Scientist: The target is rice monothiol glutaredoxin-S10, with this sequence: MPPRSLTLSRLPVAALGLPFSSCSPPPPRLRFPFAARRARSLATRASSSSPDSSFGSRMEDSVKRTLADNPVVIYSKSWCSYSMEVKALFKRIGVQPHVIELDQLGAQGPQLQKVLERLTGQSTVPNVFIGGKHIGGCTDTVKLHRKGELATMLSELDIDVNNS

The starting binder is a nanobody, numbered sequentially rather than by an antibody scheme: QVQLQESGGGLVQPGGSLRLSCAASGGTGKSWSMSWVRQAPGEGREWVSSILLSSGRTFYADSVKGRFTIARDNVKNTLYLLMDSLKSDDTAVYYCAKRDLSPNGNLSPHWGQGTQVTVSS

In silico complex, binder last:
């Protein structure tokens, strides 16, 4: 029983000058309560095996690993309505995406978003990958779904979908 | 149930080469990916390389790119890691991992027991 007034087909994102398939950060007032200090000192004390690997290199490895480990990946922000829309789309077709909420990663979130932009050309969320392939944002994903191509792509990965 | 058996580790001098193997058996759920992950003494686990089994697409950690090659033999259901230009920093226990898909898209990770690679002069 999804509310019909909130379907994607009723939101002409490109025609209204709104942020197309992207989400602006909320006004700064919402950032104060987040106090996301010190996420986790990473214990790669590492010593050594990486002599000064660049910060971007480690974040790229994290993206590559995530894409290798998960057939459907959404980089998202938990407050973003377009990210919620894409997550709901996958839920409706019976597929569980691996979701990374960039706003919950503290200082690493913006850094990871810049790495994603360097790797894909897309600076915005949602940022969607299927089978390790960059799909795009909300509009791109919904367009594939309306054409039946999303179901085809997932079926080629041997993932069953609900086509109702 | 899936069983993973690594082999091919050993002692090698810097600049040397090794080939690791990971034979997969049991369980026949549809496979999503296979990976190599290593752990040096006193360190956390470090992802090394992955291959997507549907497309053959490969990924490498920056620290091993250009030196290591991941490959799969679909007939033998065996994953390989060809390691060239080995450095002392590559000393670790190397684990094989396999992620299988269920029809609903859930993943089932499986891990091997590991094989030791030691690079020392």
């Amino acid at each position: 029983m999804p509310p019909r007034s909130l379907t994607l087909s009723r939101l002409p994102v490109a025609a209204l000058g709104l942020p197309f398939s992207s989400c602006s950060p909320p006004p700064p007032r919402l950032r104060f309560p987040f106090a996301a200090r010190r996420a986790r000192s990473l214990a790669t004390r590492a010593s050594s095996s990486s002599p000064d690997s660049s910060f971007g290199s480690r974040m790229e490895d994290s993206v590559k690993r995530t894409l290798a480990d998960n057939p459907v990946v959404i980089y998202s922000k938990s407050w973003c309505s377009y990210s919620m829309e894409v997550k709901a789309l996958f839920k409706r077709i019976g597929v569980q995406p691996h979701v990374i909420e960039l706003d919950q990663l503290g200082a690493q979130g913006p850094q990871l978003q810049k790495v994603l932009e360097r790797l894909t050309g897309q600076s915005t969320v949602p940022n969607v990958f299927i089978g390790g392939k960059h799909i795009g944002g909300c509009t791109d994903t919904v367009k594939l779904h309306r054409k039946g191509e999303l179901a085809t792509m997932l079926s080629e990965l041997d993932i069953d979908v609900n086509n109702s | 149930q899936v069983q993973l058996q690594e082999s091919g580790g050993g002692l090698v001098q810097p600049g040397g080469s090794l080939r690791l193997s990971c034979a997969a058996s049991g369980g026949t759920g549809k496979s999503w990916s296979m990976s190599w992950v290593r752990q040096a003494p006193g360190e956390g686990r470090e992802w090394v390389s992955s291959i997507l089994l549907s497309s053959g697409r490969t990924f490498y950690a920056d620290s091993v790119k250009g030196r290591f090659t991941i490959a799969r033999d679909n007939v033998k259901n065996t994953l390989y890691l060809l390691m060239d230009s080995l450095k002392s920093d590559d000393t670790a226990v190397y684990y094989c991992a396999k992620r299988d898909l269920s029809p609903n898209g859930n993943l089932s990770p499986h891990w091997g027991q590991g094989t030791q690679v030691t690079v020392s002069s």

Where does it sit?

Colleague: It covers the target's helix from S57 to D69, the loops at P71 and G131, and the acidic stretch around D158. The binder's framework residues W47 and F59 lie against the helix, while K30 in CDR1 and R99 in CDR3 form salt bridges with target D158 and D69, respectively. Every structure and outcome here is computed, not measured.

Scientist: Does W32L, in CDR1, weaken or strengthen binding?

Colleague: Neither; predicted binding is steady. Tryptophan hydrogen-bonds to the target's A68 backbone and rests against N70, P71, G131 and L157. Leucine keeps only N70 and P71, but the pose shifts, and new contacts, including a salt bridge from binder K30 to target D160, may compensate. The start remains the current lead.

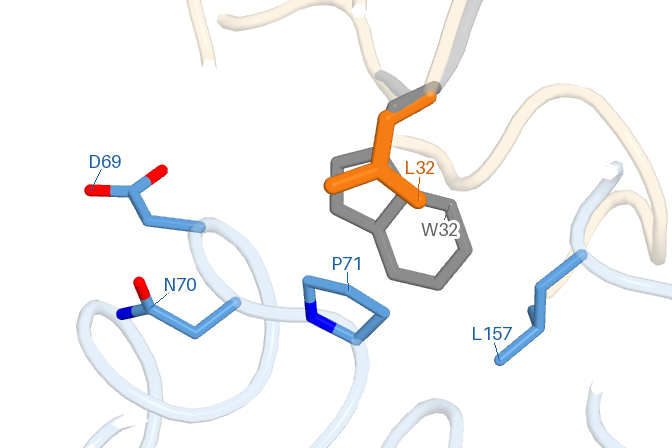
W32L, old side chain gray and new orange, with target D69, N70, P71 and L157 in blue and the old binder overlaid on the new pose. Each close-up shows one of several predicted models, with close polar atoms joined by dashes; a bond that most other predictions lack is treated as absent in the text.

Scientist: Suppose someone swaps in S35E+S50V. Is that an upgrade?

Colleague: No, more of a predicted wash, so neither is kept. The serines, in CDR1 and CDR2, only graze target D69 and A68. The variant adopts a different pose, with E35 and V50 hydrogen-bonding to the target's A39 to L42 stretch, so it says little about their fit at the original site.

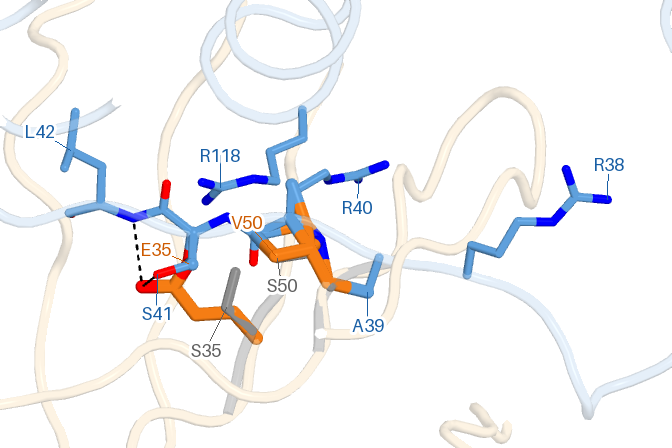
S35E+S50V beside target R38 to L42, with the old binder overlaid on the new pose.

Scientist: Does W32L+L101Y reduce the binder's affinity?

Colleague: No, modelled affinity stays about as is, and so does the current lead. In a shifted pose, L32 touches target D69 and P71, without tryptophan's hydrogen bond. In CDR3, L101 lies against target P71 and I159, whereas tyrosine here retains only I159.

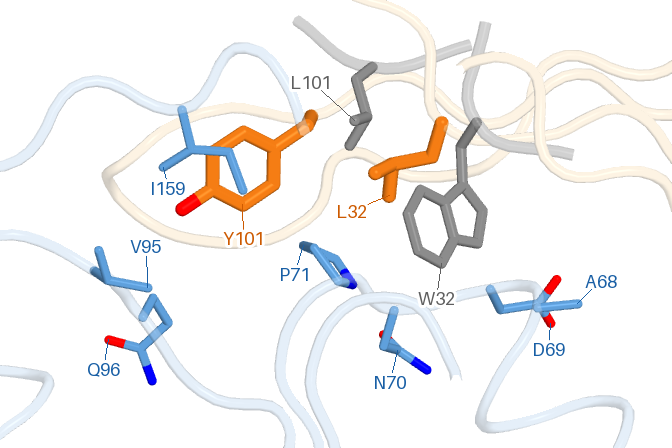
W32L+L101Y with target A68 to P71 and I159.

Scientist: Does K30R+R99N weaken or strengthen binding?

Colleague: It weakens predicted binding and is dropped. R30 preserves lysine's salt bridge to target D158, but the short, neutral N99 loses the one to D69 and hardly reaches the helix. That loss is the likelier cause, though the two substitutions aren't separated.

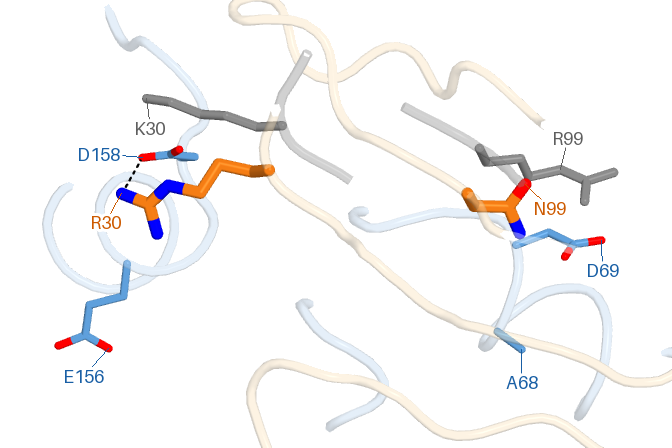
K30R+R99N with target A68, D69, E156 and D158.

Scientist: Would W32I+R99N be an upgrade?

Colleague: No, a large predicted downgrade, also dropped. It removes both the ring that bonds to target A68 and the charge that pairs with D69. Losing both may be too much, but the variant can't be placed reliably, so there are no new contacts to interpret.

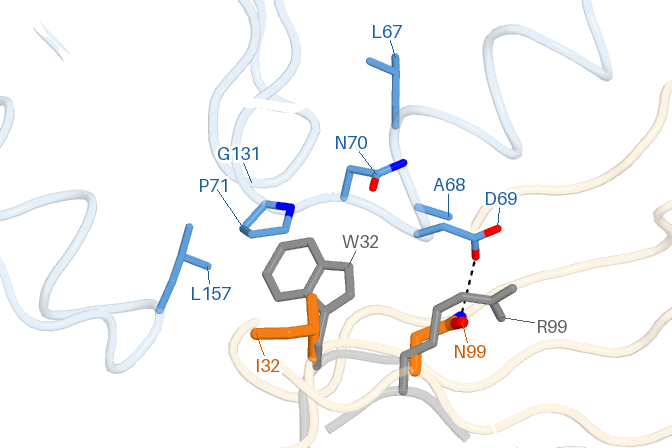
W32I+R99N with target L67 to P71, G131 and L157.

Scientist: Does S35H reduce affinity?

Colleague: Yes, it reduces predicted affinity, so serine stays. Where serine just brushes target D69, histidine presses against A68. Elsewhere, binder L107 leaves target P71, and binder D62 approaches the like-charged target E60. The bulkier ring may seat the nanobody less comfortably.

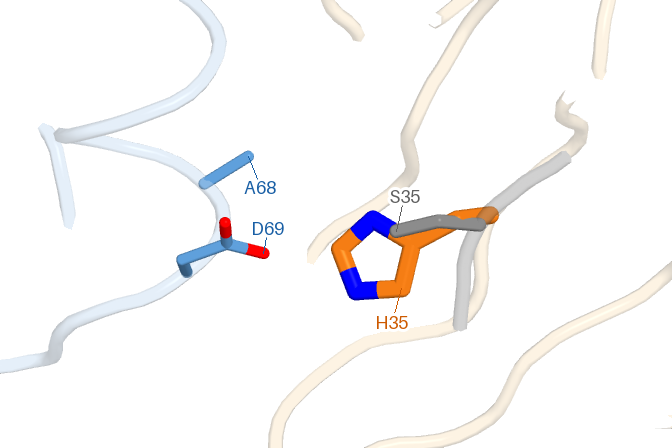
S35H beside target A68 and D69.

Scientist: Is binding weaker or stronger with S50F+R99K?

Colleague: Neither; it's expected to hold steady. Unlike serine, F50 lies broadly across target R65, A68 and D69, and K99 maintains the D69 salt bridge. But the pose shifts, and binder W32 loses target N70 and G131. Gains and losses may cancel, and the current lead is unchanged.

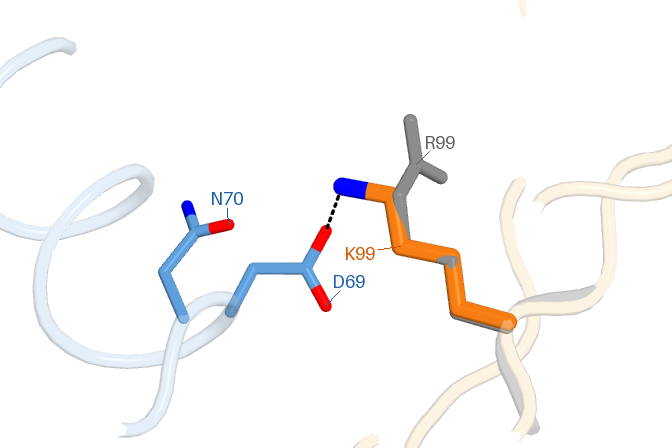
R99K beside target D69 and N70, with the old binder overlaid on the new pose.

Scientist: Suppose the pair is K30R+L101Y. Is that an upgrade?

Colleague: Yes, a large predicted upgrade, and it becomes the current lead. R30 keeps the salt bridge to target D158 and adds a hydrogen bond to its backbone. Where leucine touches target P71 and I159, Y101 lies along L157, D158 and I159 and hydrogen-bonds to the L157 backbone. Together they appear to fasten this segment through its main chain.

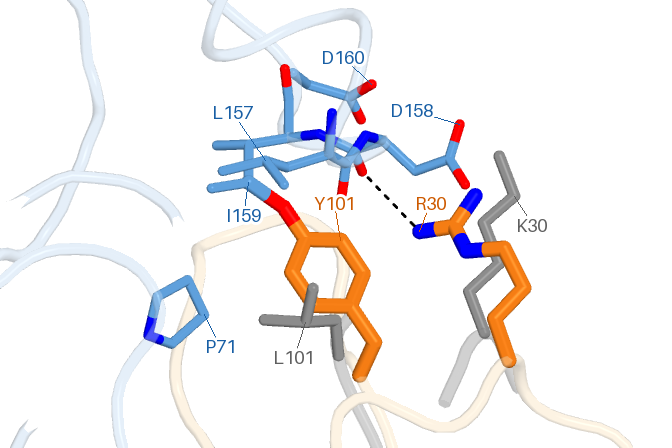
K30R+L101Y with target P71 and L157 to D160.

Scientist: Does reverting with Y101L reduce affinity?

Colleague: Yes, computed affinity falls sharply, so Y101 stays. Leucine returns to target P71 and I159, with no hydroxyl to bond to L157. This isolates tyrosine as important in this design. Its benefit probably depends on placement, since in the earlier W32L+L101Y variant it lacks that bond and there is no gain.

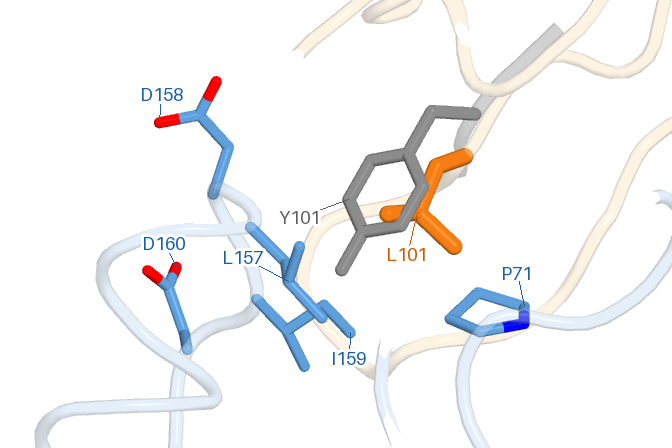
Y101L with target P71 and L157 to D160.

Scientist: Does S54R+N104D weaken or strengthen binding?

Colleague: It strengthens predicted binding, and both substitutions join the current lead. In CDR2, S54 only skims target L157, whereas arginine hydrogen-bonds to the E156 backbone and forms a salt bridge with D158. In CDR3, N104 grazes target G94 and Q96, and D104 makes no lasting contact. A long, positive side chain suits that acidic stretch, but its effect isn't isolated.

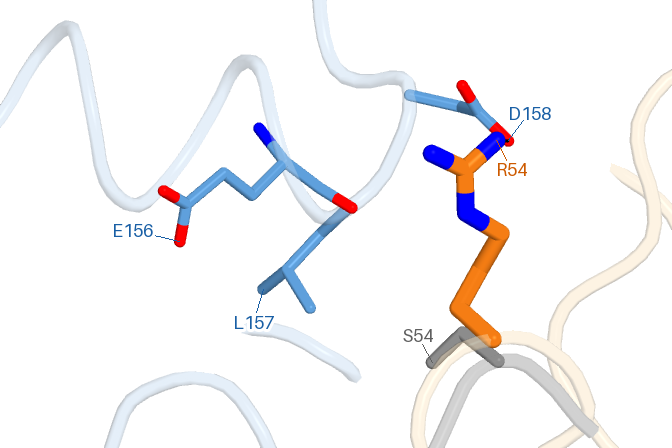
S54R beside target E156, L157 and D158.

Scientist: Would swapping in R54S+R99N be an upgrade?

Colleague: No, a modelled downgrade, so both arginines stay. S54 gives up the bonds to target E156 and D158. N99 manages a hydrogen bond to target D69 but loses the salt bridge. Two charge pairs disappear together, and either loss could matter.

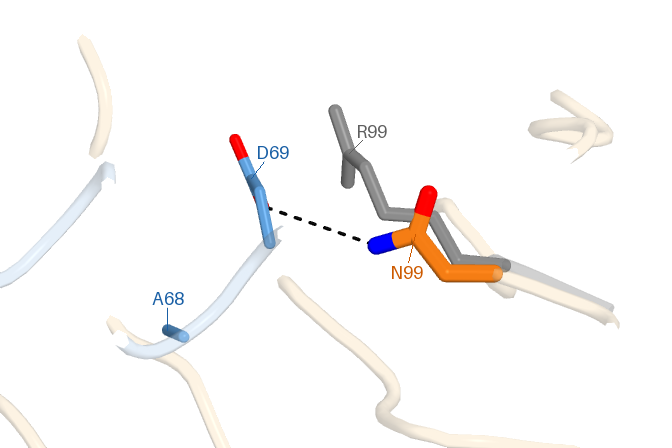
R99N beside target A68 and D69.

Scientist: Does R30K+L107A lower affinity?

Colleague: Yes, it lowers predicted affinity and is set aside. In the current lead, R30 bonds to the target's D158 backbone and L107, in CDR3, leans on target P71. Neither replacement holds a stable contact, and binder R54 also loses its bond to target E156. Shorter reach at either position could be responsible.

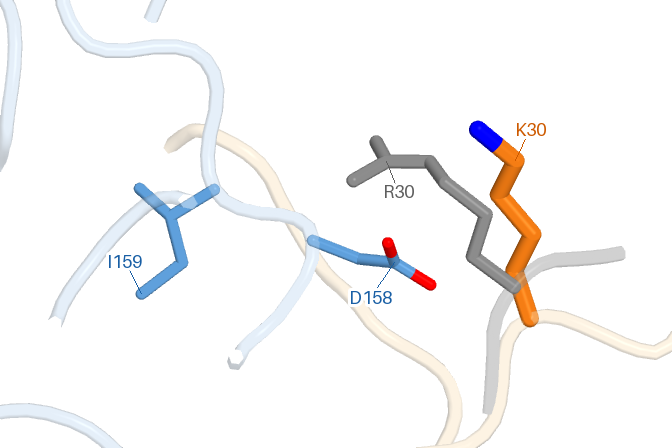
R30K beside target D158 and I159.

Scientist: On the current lead, does W32L weaken or strengthen binding?

Colleague: It slightly strengthens predicted binding and is carried forward. Leucine keeps target D69, N70 and P71 while giving up A68, G131 and L157. Binder L52, R54 and R57 settle against target G131, E156 and G132, respectively, though R54 loses its hydrogen bond. The smaller residue may let CDR2 fit closer. Since it is neutral on the starting design, any benefit seems to depend on context.

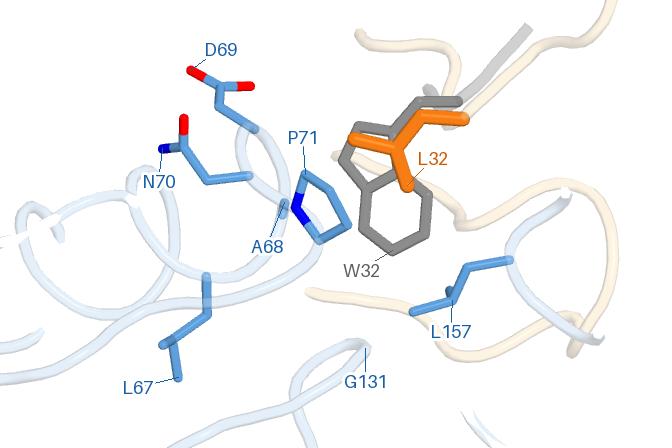
W32L with target L67 to P71, G131 and L157.

Scientist: Suppose R57T goes in. Is that an upgrade?

Colleague: No, a predicted downgrade, so R57 stays. This CDR2 arginine rests on target G132 and hydrogen-bonds to its backbone. Threonine makes no consistent contact, probably because it is too short. Binder R54 and Y101 also lose packing against target E156 and D158.

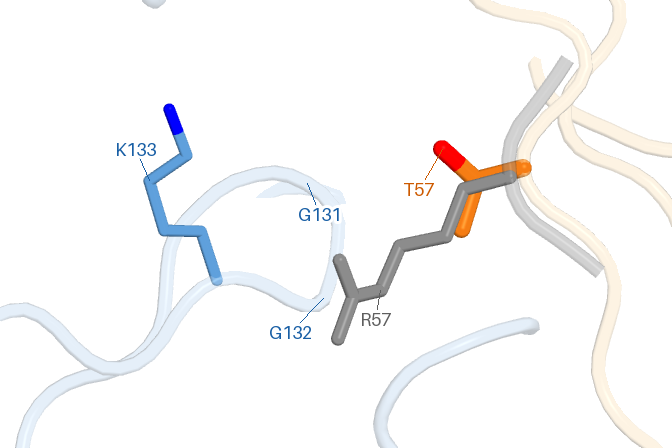
R57T beside target G131, G132 and K133.

Scientist: Which design ranks best overall?

Colleague: The one carrying K30R+W32L+S54R+L101Y+N104D. Its predicted binding is far better than the start's, and its interface is modelled with confidence. Its sequence is: QVQLQESGGGLVQPGGSLRLSCAASGGTGRSLSMSWVRQAPGEGREWVSSILLRSGRTFYADSVKGRFTIARDNVKNTLYLLMDSLKSDDTAVYYCAKRDYSPDGNLSPHWGQGTQVTVSS

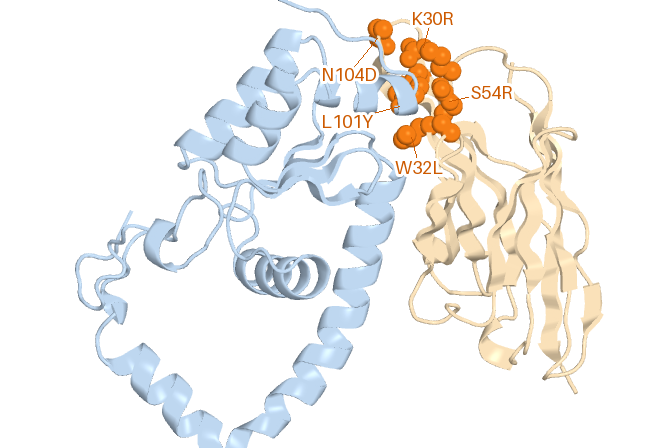
The final complex, target pale blue and binder pale orange, with side chains that differ from the start as orange spheres.

Scientist: So what does this target want from a binder?

Colleague: The predictions favor long hydrogen-bond donors that reach its exposed backbone. The clearest cases are binder Y101 at target L157 and binder R57 at target G132. They also favor arginines at binder positions 30 and 54, facing target D158, and a positive side chain at 99, facing D69, though that evidence comes from paired substitutions. Binder position 32 suits a hydrophobic residue against target P71, and leucine is enough. The aromatic W47 and F59 cover the helix, but no variant tests them.

The predictions argue against leucine at 101, threonine at 57 and histidine at 35. Asparagine at 99 and the R30K+L107A pair also look best avoided. Extra packing against the helix, from 35 or 50, brings no predicted gain in these variants.